The starting design is a 72-residue helical minibinder directed at a bacterial four-helix bundle protein.

Target sequence: MPVYKNFEDLPVWKISKDLAVEIYQVTKGEKFRKDYALVDQIRRAAISVSSNIAEGFERGSKKEFIQFLYIAKGSLGEVRSQLQVCFELGYINKEKLNTLLSQAYDLSNQLGAFISSIKKRIKI

Starting design: SDEDDEELDERVKEAAKGLAFEFYRIKRARGGVSEEELEEFFELQFAIFEAETREELARAKRAFERFLERLR

Modelled complex:
Amino acid sequence: MPVYKNFEDLPVWKISKDLAVEIYQVTKGEKFRKDYALVDQIRRAAISVSSNIAEGFERGSKKEFIQFLYIAKGSLGEVRSQLQVCFELGYINKEKLNTLLSQAYDLSNQLGAFISSIKKRIKI
Amino acid sequence: SDEDDEELDERVKEAAKGLAFEFYRIKRARGGVSEEELEEFFELQFAIFEAETREELARAKRAFERFLERLR
């Protein structure tokens, strides 16, 4: 029996979608204008976080959901890595880097706690 | 009945949404929560969505509200 009704009911999905939107807004900045490759990479990684949460939910088994949640955590790791690169290239300042890293780390921790709670339910 | 099930589903969604909103408000005000507090939040969310009767929903809501009181 599905616990949540729709993936839109998942706080982790909503947070991941908001982060992707923010990454799009940040990467519209003038300093990003000609670095198409980096912009494409970080935007794809950010969208992949929410996409994998949604896809895992729609597959209908808790074990598959866990697999896709781990993939989402992996994509979030890519976002964190690419944010450091953006900072080192001068595309974002330290304050923006710290804000976005804090959001990404917090979401990663929430995904981990969510995975743990799902695992407890399948042991029975 | 189908009408009672649909009404319960709406109450479950409303409760889960409101209680999650409060959790994230408190979390933001505190500057974070522990890993154990995050796990408890998700367990309490599961209890809300698993409710099959109004009595089960009321119990899950009270447990969640007690958790929020401890967080404050």
């Amino acid at each position: 029996m599905p616990v949540y009704k729709n993936f839109e009911d998942l706080p982790v999905w909503k947070i991941s979608k908001d982060l992707a939107v923010e990454i799009y807004q940040v990467t519209k900045g003038e300093k990003f204008r000609k670095d198409y490759a980096l912009v494409d990479q970080i935007r794809r990684a950010a969208i992949s976080v929410s996409s994998n949460i949604a896809e895992g939910f729609e597959r209908g088994s808790k074990k598959e959901f866990i697999q896709f949640l781990y993939i989402a955590k992996g994509s979030l790791g890519e976002v964190r890595s690419q944010l450091q690169v953006c900072f080192e290239l001068g595309y974002i300042n330290k304050e923006k880097l710290n804000t976005l890293l804090s959001q990404a780390y917090d979401l990663s921790n929430q995904l981990g706690a969510f995975i743990s709670s799902i695992k407890k339910r399948i042991k029975i | 009945s189908d009408e009672d099930d649909e009404e319960l589903d709406e109450r479950v969604k409303e409760a889960a949404k409101g209680l999650a909103f409060e959790f994230y408000r408190i979390k933001r005000a505190r500057g974070g929560v522990s890993e154990e507090e995050l796990e408890e939040f998700f367990e309490l969310q599961f209890a809300i969505f698993e409710a099959e009767t109004r009595e089960e929903l009321a119990r899950a809501k009270r447990a969640f509200e007690r958790f929020l009181e401890r967080l404050r």

Binder helix 2 supplies most of the interface. Its L38, F42 and F46 lie along the target helix running from N109 to R121, while its E39, E43 and E50 pair with the target's K120 and R121. Binder helix 1 adds Y24, against target P11, I15 and Q110, and K27, paired with target D106.

All structures and binding outcomes here are computed, and none has been measured. Each variant is compared with its parent, the best design so far. Edited residues belong to the binder, and the residues they contact belong to the target.

## Variant 1: L38F, E50K

L38 rests on N109, Q110 and A113, while E50 touches V3 and forms a salt bridge with R121. Swapping in L38F and E50K is predicted to leave a much weaker binder, with no reliable pose. Lysine may repel R121, and phenylalanine may crowd the helix surface.

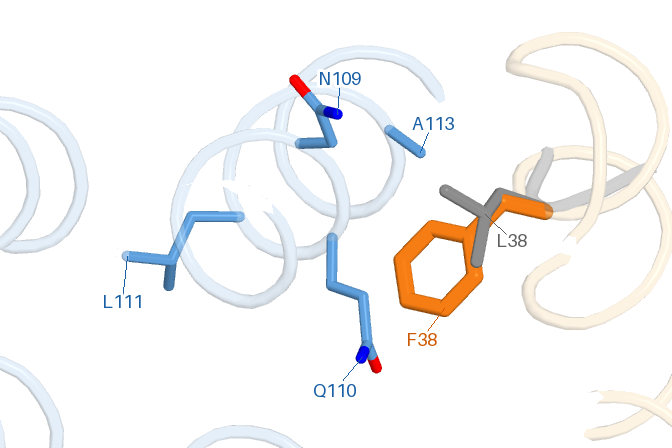
L38F beside target N109, Q110 and A113, overlaid on the parent's pose, with the old side chain gray, the new one orange and target residues blue. Dashes in these pictures mark polar contacts in a single prediction; the text goes by what most predictions agree on, which may be fewer bonds.

## Variant 2: F42I, E43Q, E50Q

F42 sits against V12, Q110, A113 and F114, and both glutamates pair with R121. On this prediction, F42I, E43Q and E50Q would make binding far weaker. The placement becomes uncertain, plausibly because a central ring and both charges facing R121 disappear together.

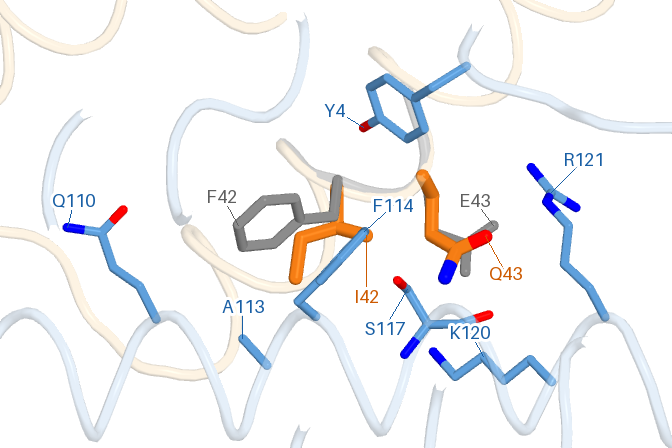
F42I and E43Q near target F114 and R121, overlaid on the parent's pose.

## Variant 3: D9V, F41M

The binder's D9 pairs with K5, and F41 leans on P11. Following D9V and F41M, the modelled complex shows severely impaired binding and no dependable arrangement. Losing either the ion pair or the ring against proline could be responsible.

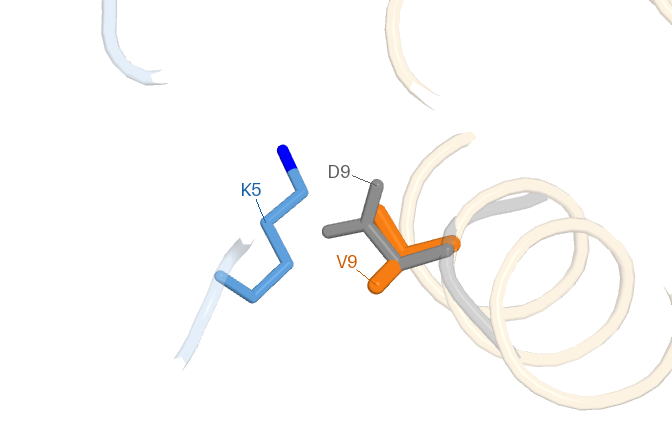
D9V beside target K5, overlaid on the parent's pose.

## Variant 4: E39D, E50W

E39 touches A113 and S116 and pairs with K120; E50 meets V3 and R121. With E39D and E50W, the binder is a much weaker predicted hit than the parent and cannot be placed reliably. Aspartate may fall short of K120, and tryptophan offers R121 no countercharge.

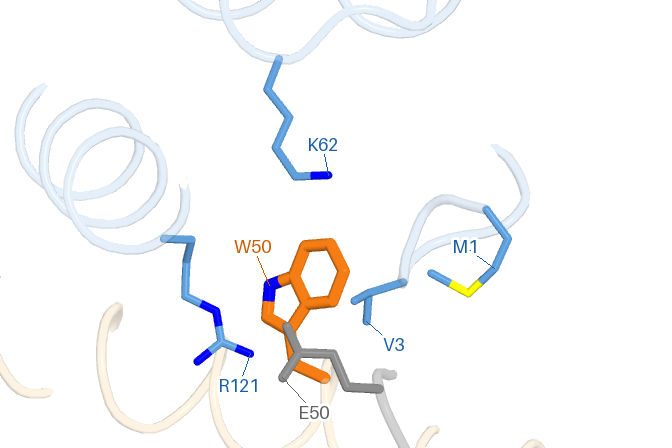
E50W among target M1, V3, K62 and R121.

## Variant 5: F41M, F42I, E43H

F41 contacts P11, F42 covers the patch around F114, and E43 pairs with R121. Swapping in F41M, F42I and E43H is expected to weaken binding greatly. No trustworthy pose emerges. F41M and F42I have each appeared in an earlier setback, but neither is tested alone.

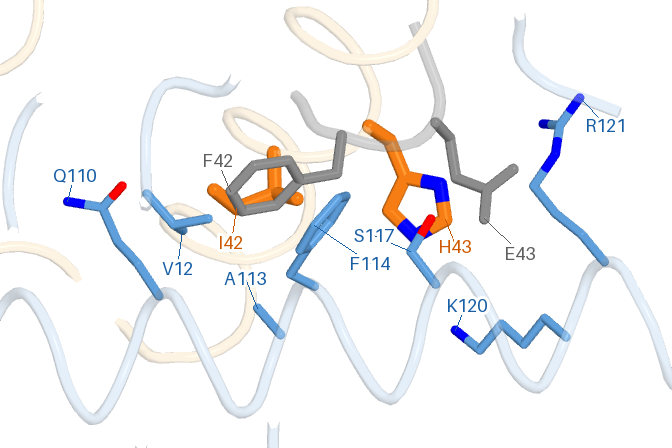
F42I and E43H near target V12, F114 and R121.

## Variant 6: E39K, F42W

E39 supplies a salt bridge to K120, and F42 spans V12, Q110, A113 and F114. On this prediction, E39K and F42W would make binding about the same, so the parent stays. K39 touches only A113, while W42 meets Y4, A113 and F114. Elsewhere, binder K17 gains a salt bridge to target D9, and binder D9 loses its link to K5. Position 42 apparently accepts another large aromatic, and the charge at 39 seems dispensable here.

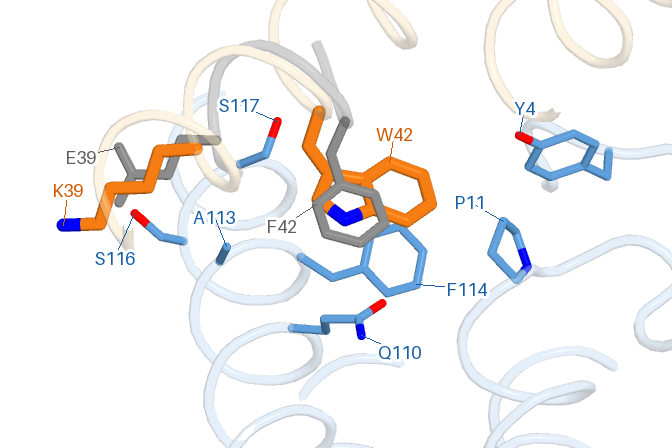
F42W and E39K near target Y4, A113, F114 and S116.

## Variant 7: K13R, F46L

K13 lies against K5, and F46 contacts V3, Y4, F114, S117, I118 and R121. Following K13R and F46L, the complex shows improved predicted binding, and this variant becomes the parent. R13 keeps K5 and adds a salt bridge to target D9. L46 touches only Y4, S117 and R121, while binder Q45 gains P11. The new ion pair may help, or the smaller leucine may let helix 2 seat more comfortably.

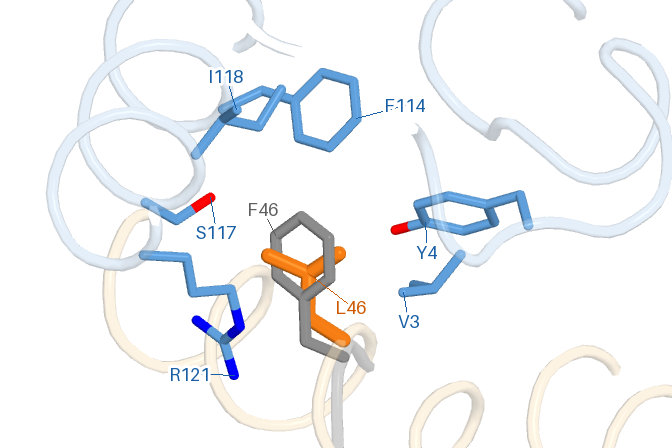
F46L among target Y4, F114, S117 and R121.

## Variant 8: E43Q, Q45W

In this parent, E43 touches S117, pairs with K120 and makes a backbone-mediated hydrogen bond with R121. Q45 hydrogen-bonds to Y4 and touches P11. With E43Q and Q45W, the binder is a far weaker predicted hit, lacking a credible pose. Neutralizing a residue beside two positive side chains is a plausible cause, although tryptophan's bulk could also contribute.

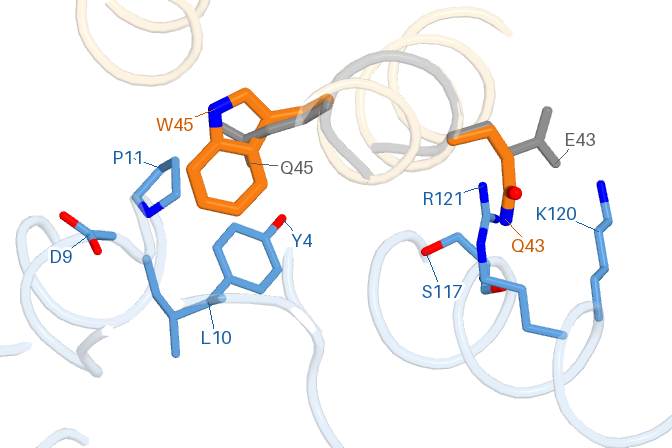
Q45W and E43Q near target P11, K120 and R121, overlaid on the parent's pose.

## Variant 9: F42H, F49S

F42 occupies the V12–F114 patch, and F49 covers V3 and Y4. Swapping in F42H and F49S leaves a much weaker binder in the model, with its position unresolved. Both replacements are smaller and more polar, which probably sacrifices hydrophobic burial.

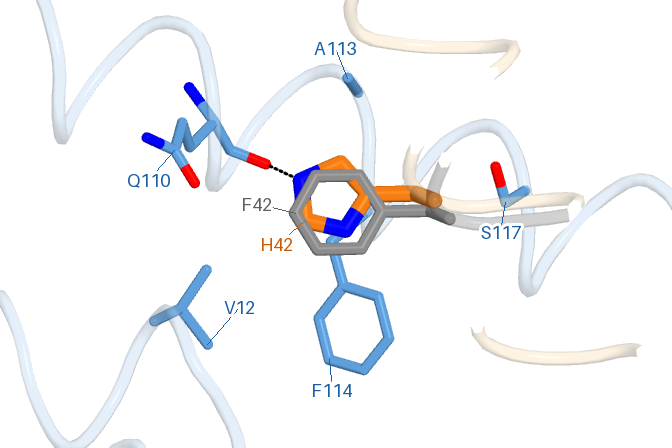
F42H among target V12, Q110, A113 and F114.

## Variant 10: E43D, Q45W, K61A

E43 engages S117, K120 and R121, Q45 meets Y4 and P11, and K61 on helix 3 has no persistent target contact. On this prediction, E43D, Q45W and K61A would make binding stronger, and all three are carried forward.

D43 hydrogen-bonds to S117 and forms salt bridges with both K120 and R121. W45 spreads across Y4, D9, L10 and P11, while A61 stays off the target and binder L46 gains F114. Since Q45W also occurs in variant 8, tryptophan is evidently tolerated, which points to the lost charge at 43 as the likelier problem there.

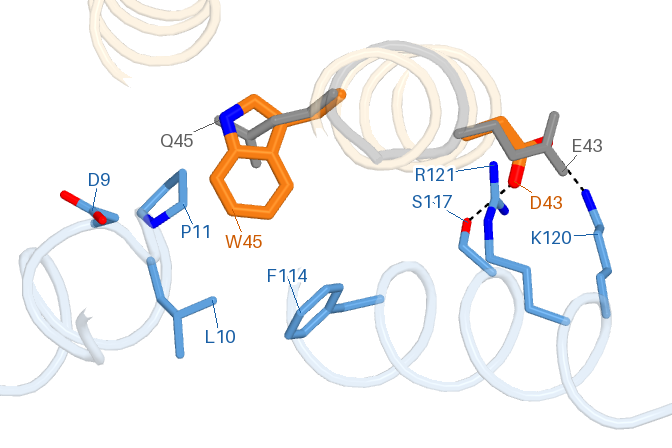
E43D and Q45W near target L10, P11, S117, K120 and R121.

## Variant 11: L38G, D43E

L38 covers N109, Q110 and A113, and D43 links S117, K120 and R121. Following L38G and D43E, the computed complex shows greatly impaired binding. G38 only grazes A113, and E43 keeps the K120 salt bridge but loses the one to R121. Glutamate served in earlier parents, so glycine, which removes packing and tends to destabilize helices, is the stronger suspect.

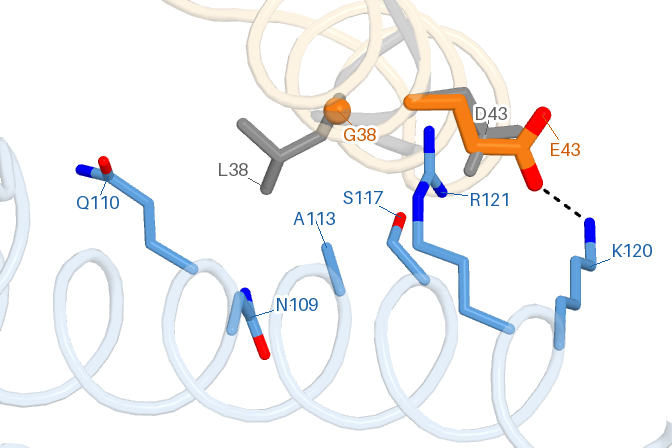
D43E and L38G near target Q110, A113, K120 and R121.

## Variant 12: R13E, D43I, A47L

R13 pairs with target D9, D43 pairs with K120 and R121, and A47 just brushes R121. With R13E, D43I and A47L, the binder is a much weaker predicted hit than the parent and has no settled pose. Glutamate would be expected to repel target D9, and the hydrophobic replacements cannot balance the basic pair.

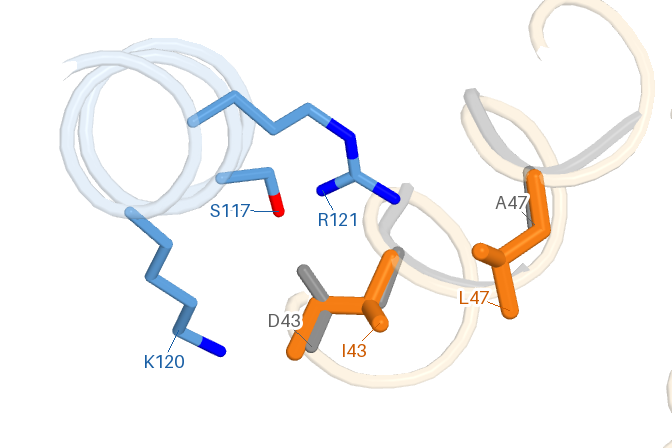
D43I and A47L near target S117, K120 and R121, overlaid on the parent's pose.

## Variant 13: F42V, F49Y

F42 contacts V12, Q110, A113 and F114, and F49 rests on V3 and Y4. Swapping in F42V and F49Y is predicted to leave a weaker binder. V42 retains only A113 and F114, while Y49 makes hydrogen bonds with K5, N6 and D9. These polar gains seem insufficient to offset the thinner packing at 42.

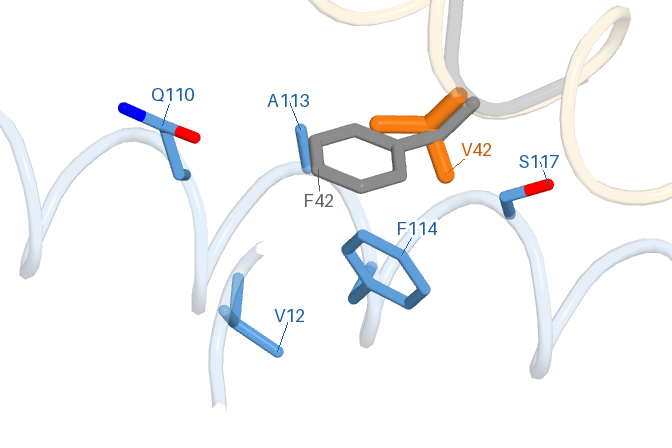
F42V among target V12, Q110, A113 and F114.

## Variant 14: F42Y, W45A, E50S

F42 fills the V12–F114 patch, W45 covers Y4 and D9 through P11, and E50 pairs with R121. On this prediction, F42Y, W45A and E50S would make binding far weaker. Y42 hydrogen-bonds to Q110 but loses V12, and A45 scarcely reaches Y4. S50 keeps a hydrogen bond to R121, yet both salt bridges to that arginine vanish. The combined loss of packing and charge pairing probably explains the drop.

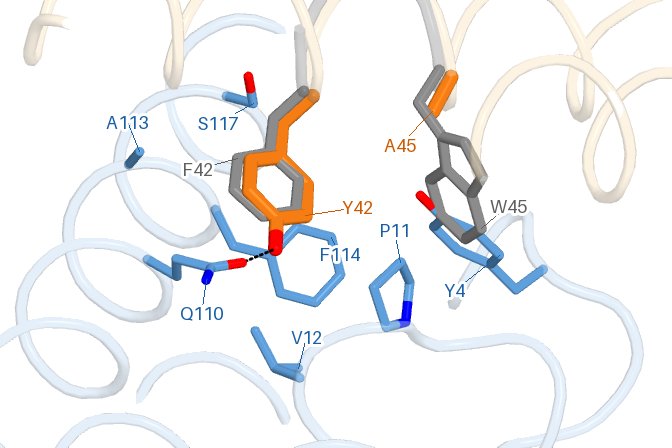
F42Y and W45A near target Y4, P11, Q110 and F114.

## Variant 15: D43L, L46D

D43 binds S117, K120 and R121, while L46 lies on F114, S117 and R121. Following D43L and L46D, the modelled complex shows severely impaired binding and no convincing pose. The exchange likely mismatches both sites, putting a charge against F114 and a hydrocarbon against the basic pair.

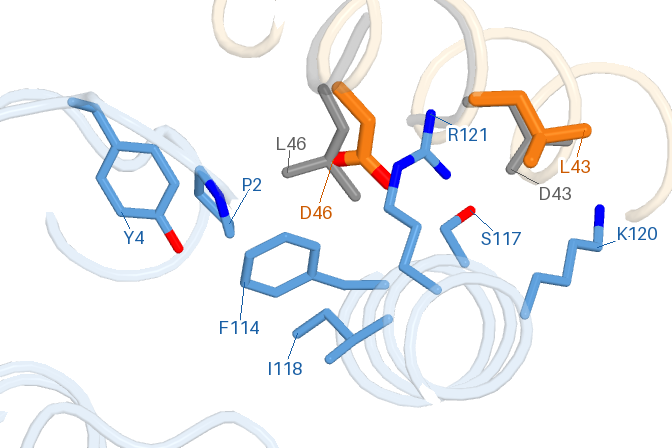
L46D and D43L near target F114, K120 and R121, overlaid on the parent's pose.

## Variant 16: L46I, A47N

L46 contacts F114, S117 and R121, and A47 lies at the edge of R121. With L46I and A47N, the binder is a predicted hit comparable to the parent, which is retained. I46 keeps the same partners, suggesting that either aliphatic shape fits. N47 adds a hydrogen bond to R121, perhaps offset by lost packing at binder D43 and E50.

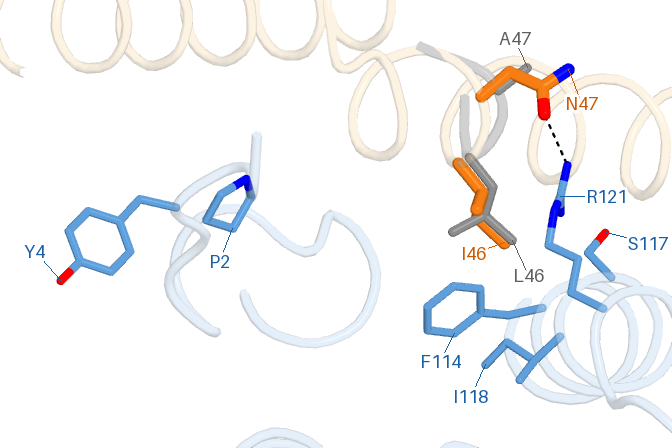
L46I and A47N near target F114, S117 and R121.

## Variant 17: D2E, E35N

Neither D2 on helix 1 nor E35 on helix 2 contacts the target consistently. Swapping in D2E and E35N is predicted to leave a stronger binder, and both edits are kept. The new residues also stay off the interface. Binder L46 gains I118, F49 shifts from V3 and Y4 to K5 and D9, and D43 loses its R121 salt bridge. These contacts do not clearly explain the improvement.

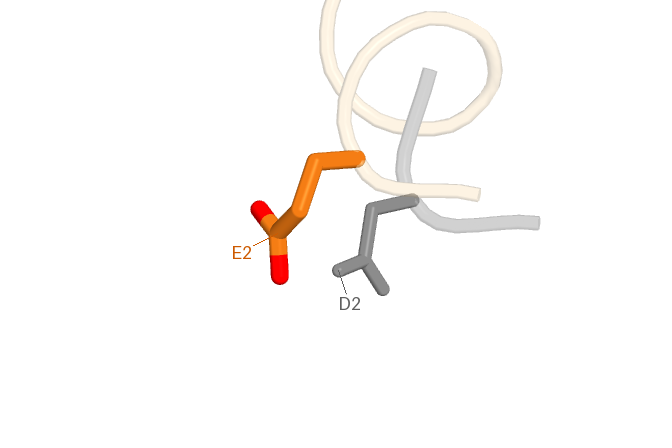
D2E, with no target residue close enough to be drawn.

## What the target wants

Variant 17 is the best design, with much stronger predicted binding than the start and a confidently modelled interface. It carries D2E, K13R, E35N, E43D, Q45W, F46L and K61A.

Final design: SEEDDEELDERVREAAKGLAFEFYRIKRARGGVSNEELEEFFDLWLAIFEAETREELARAARAFERFLERLR

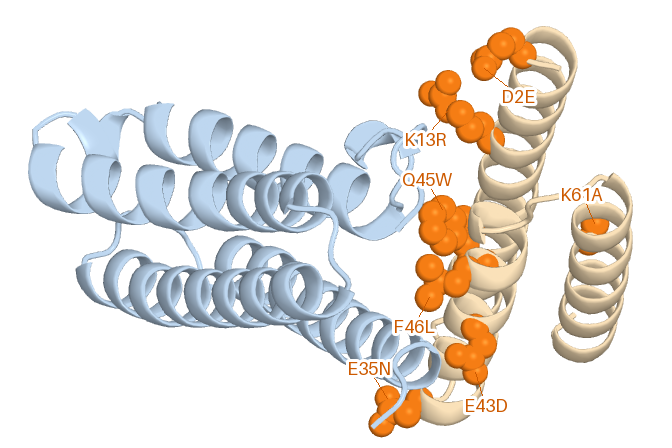
The final complex, with the target pale blue, the binder pale orange and side chains that differ from the start as orange spheres.

Because the edits come in groups, individual preferences remain inferences. The predictions favor a hydrophobic face on binder helix 2: leucine at 38 against target A113, a large aromatic at 42 against F114, tryptophan at 45 over L10 and P11, leucine or isoleucine at 46, and phenylalanine at 49.

Around that face they favor complementary charges, with aspartate at binder 43 toward K120, glutamate at 50 toward R121 and K62, and arginine at 13 toward target D9. Binder Y24 and K27 also contact the target in both the first and final designs, but are never varied. The changes to avoid, on these predictions, are removing the acid at 43 or 50, shrinking the ring at 42, and placing glycine at 38 or a charge at 46.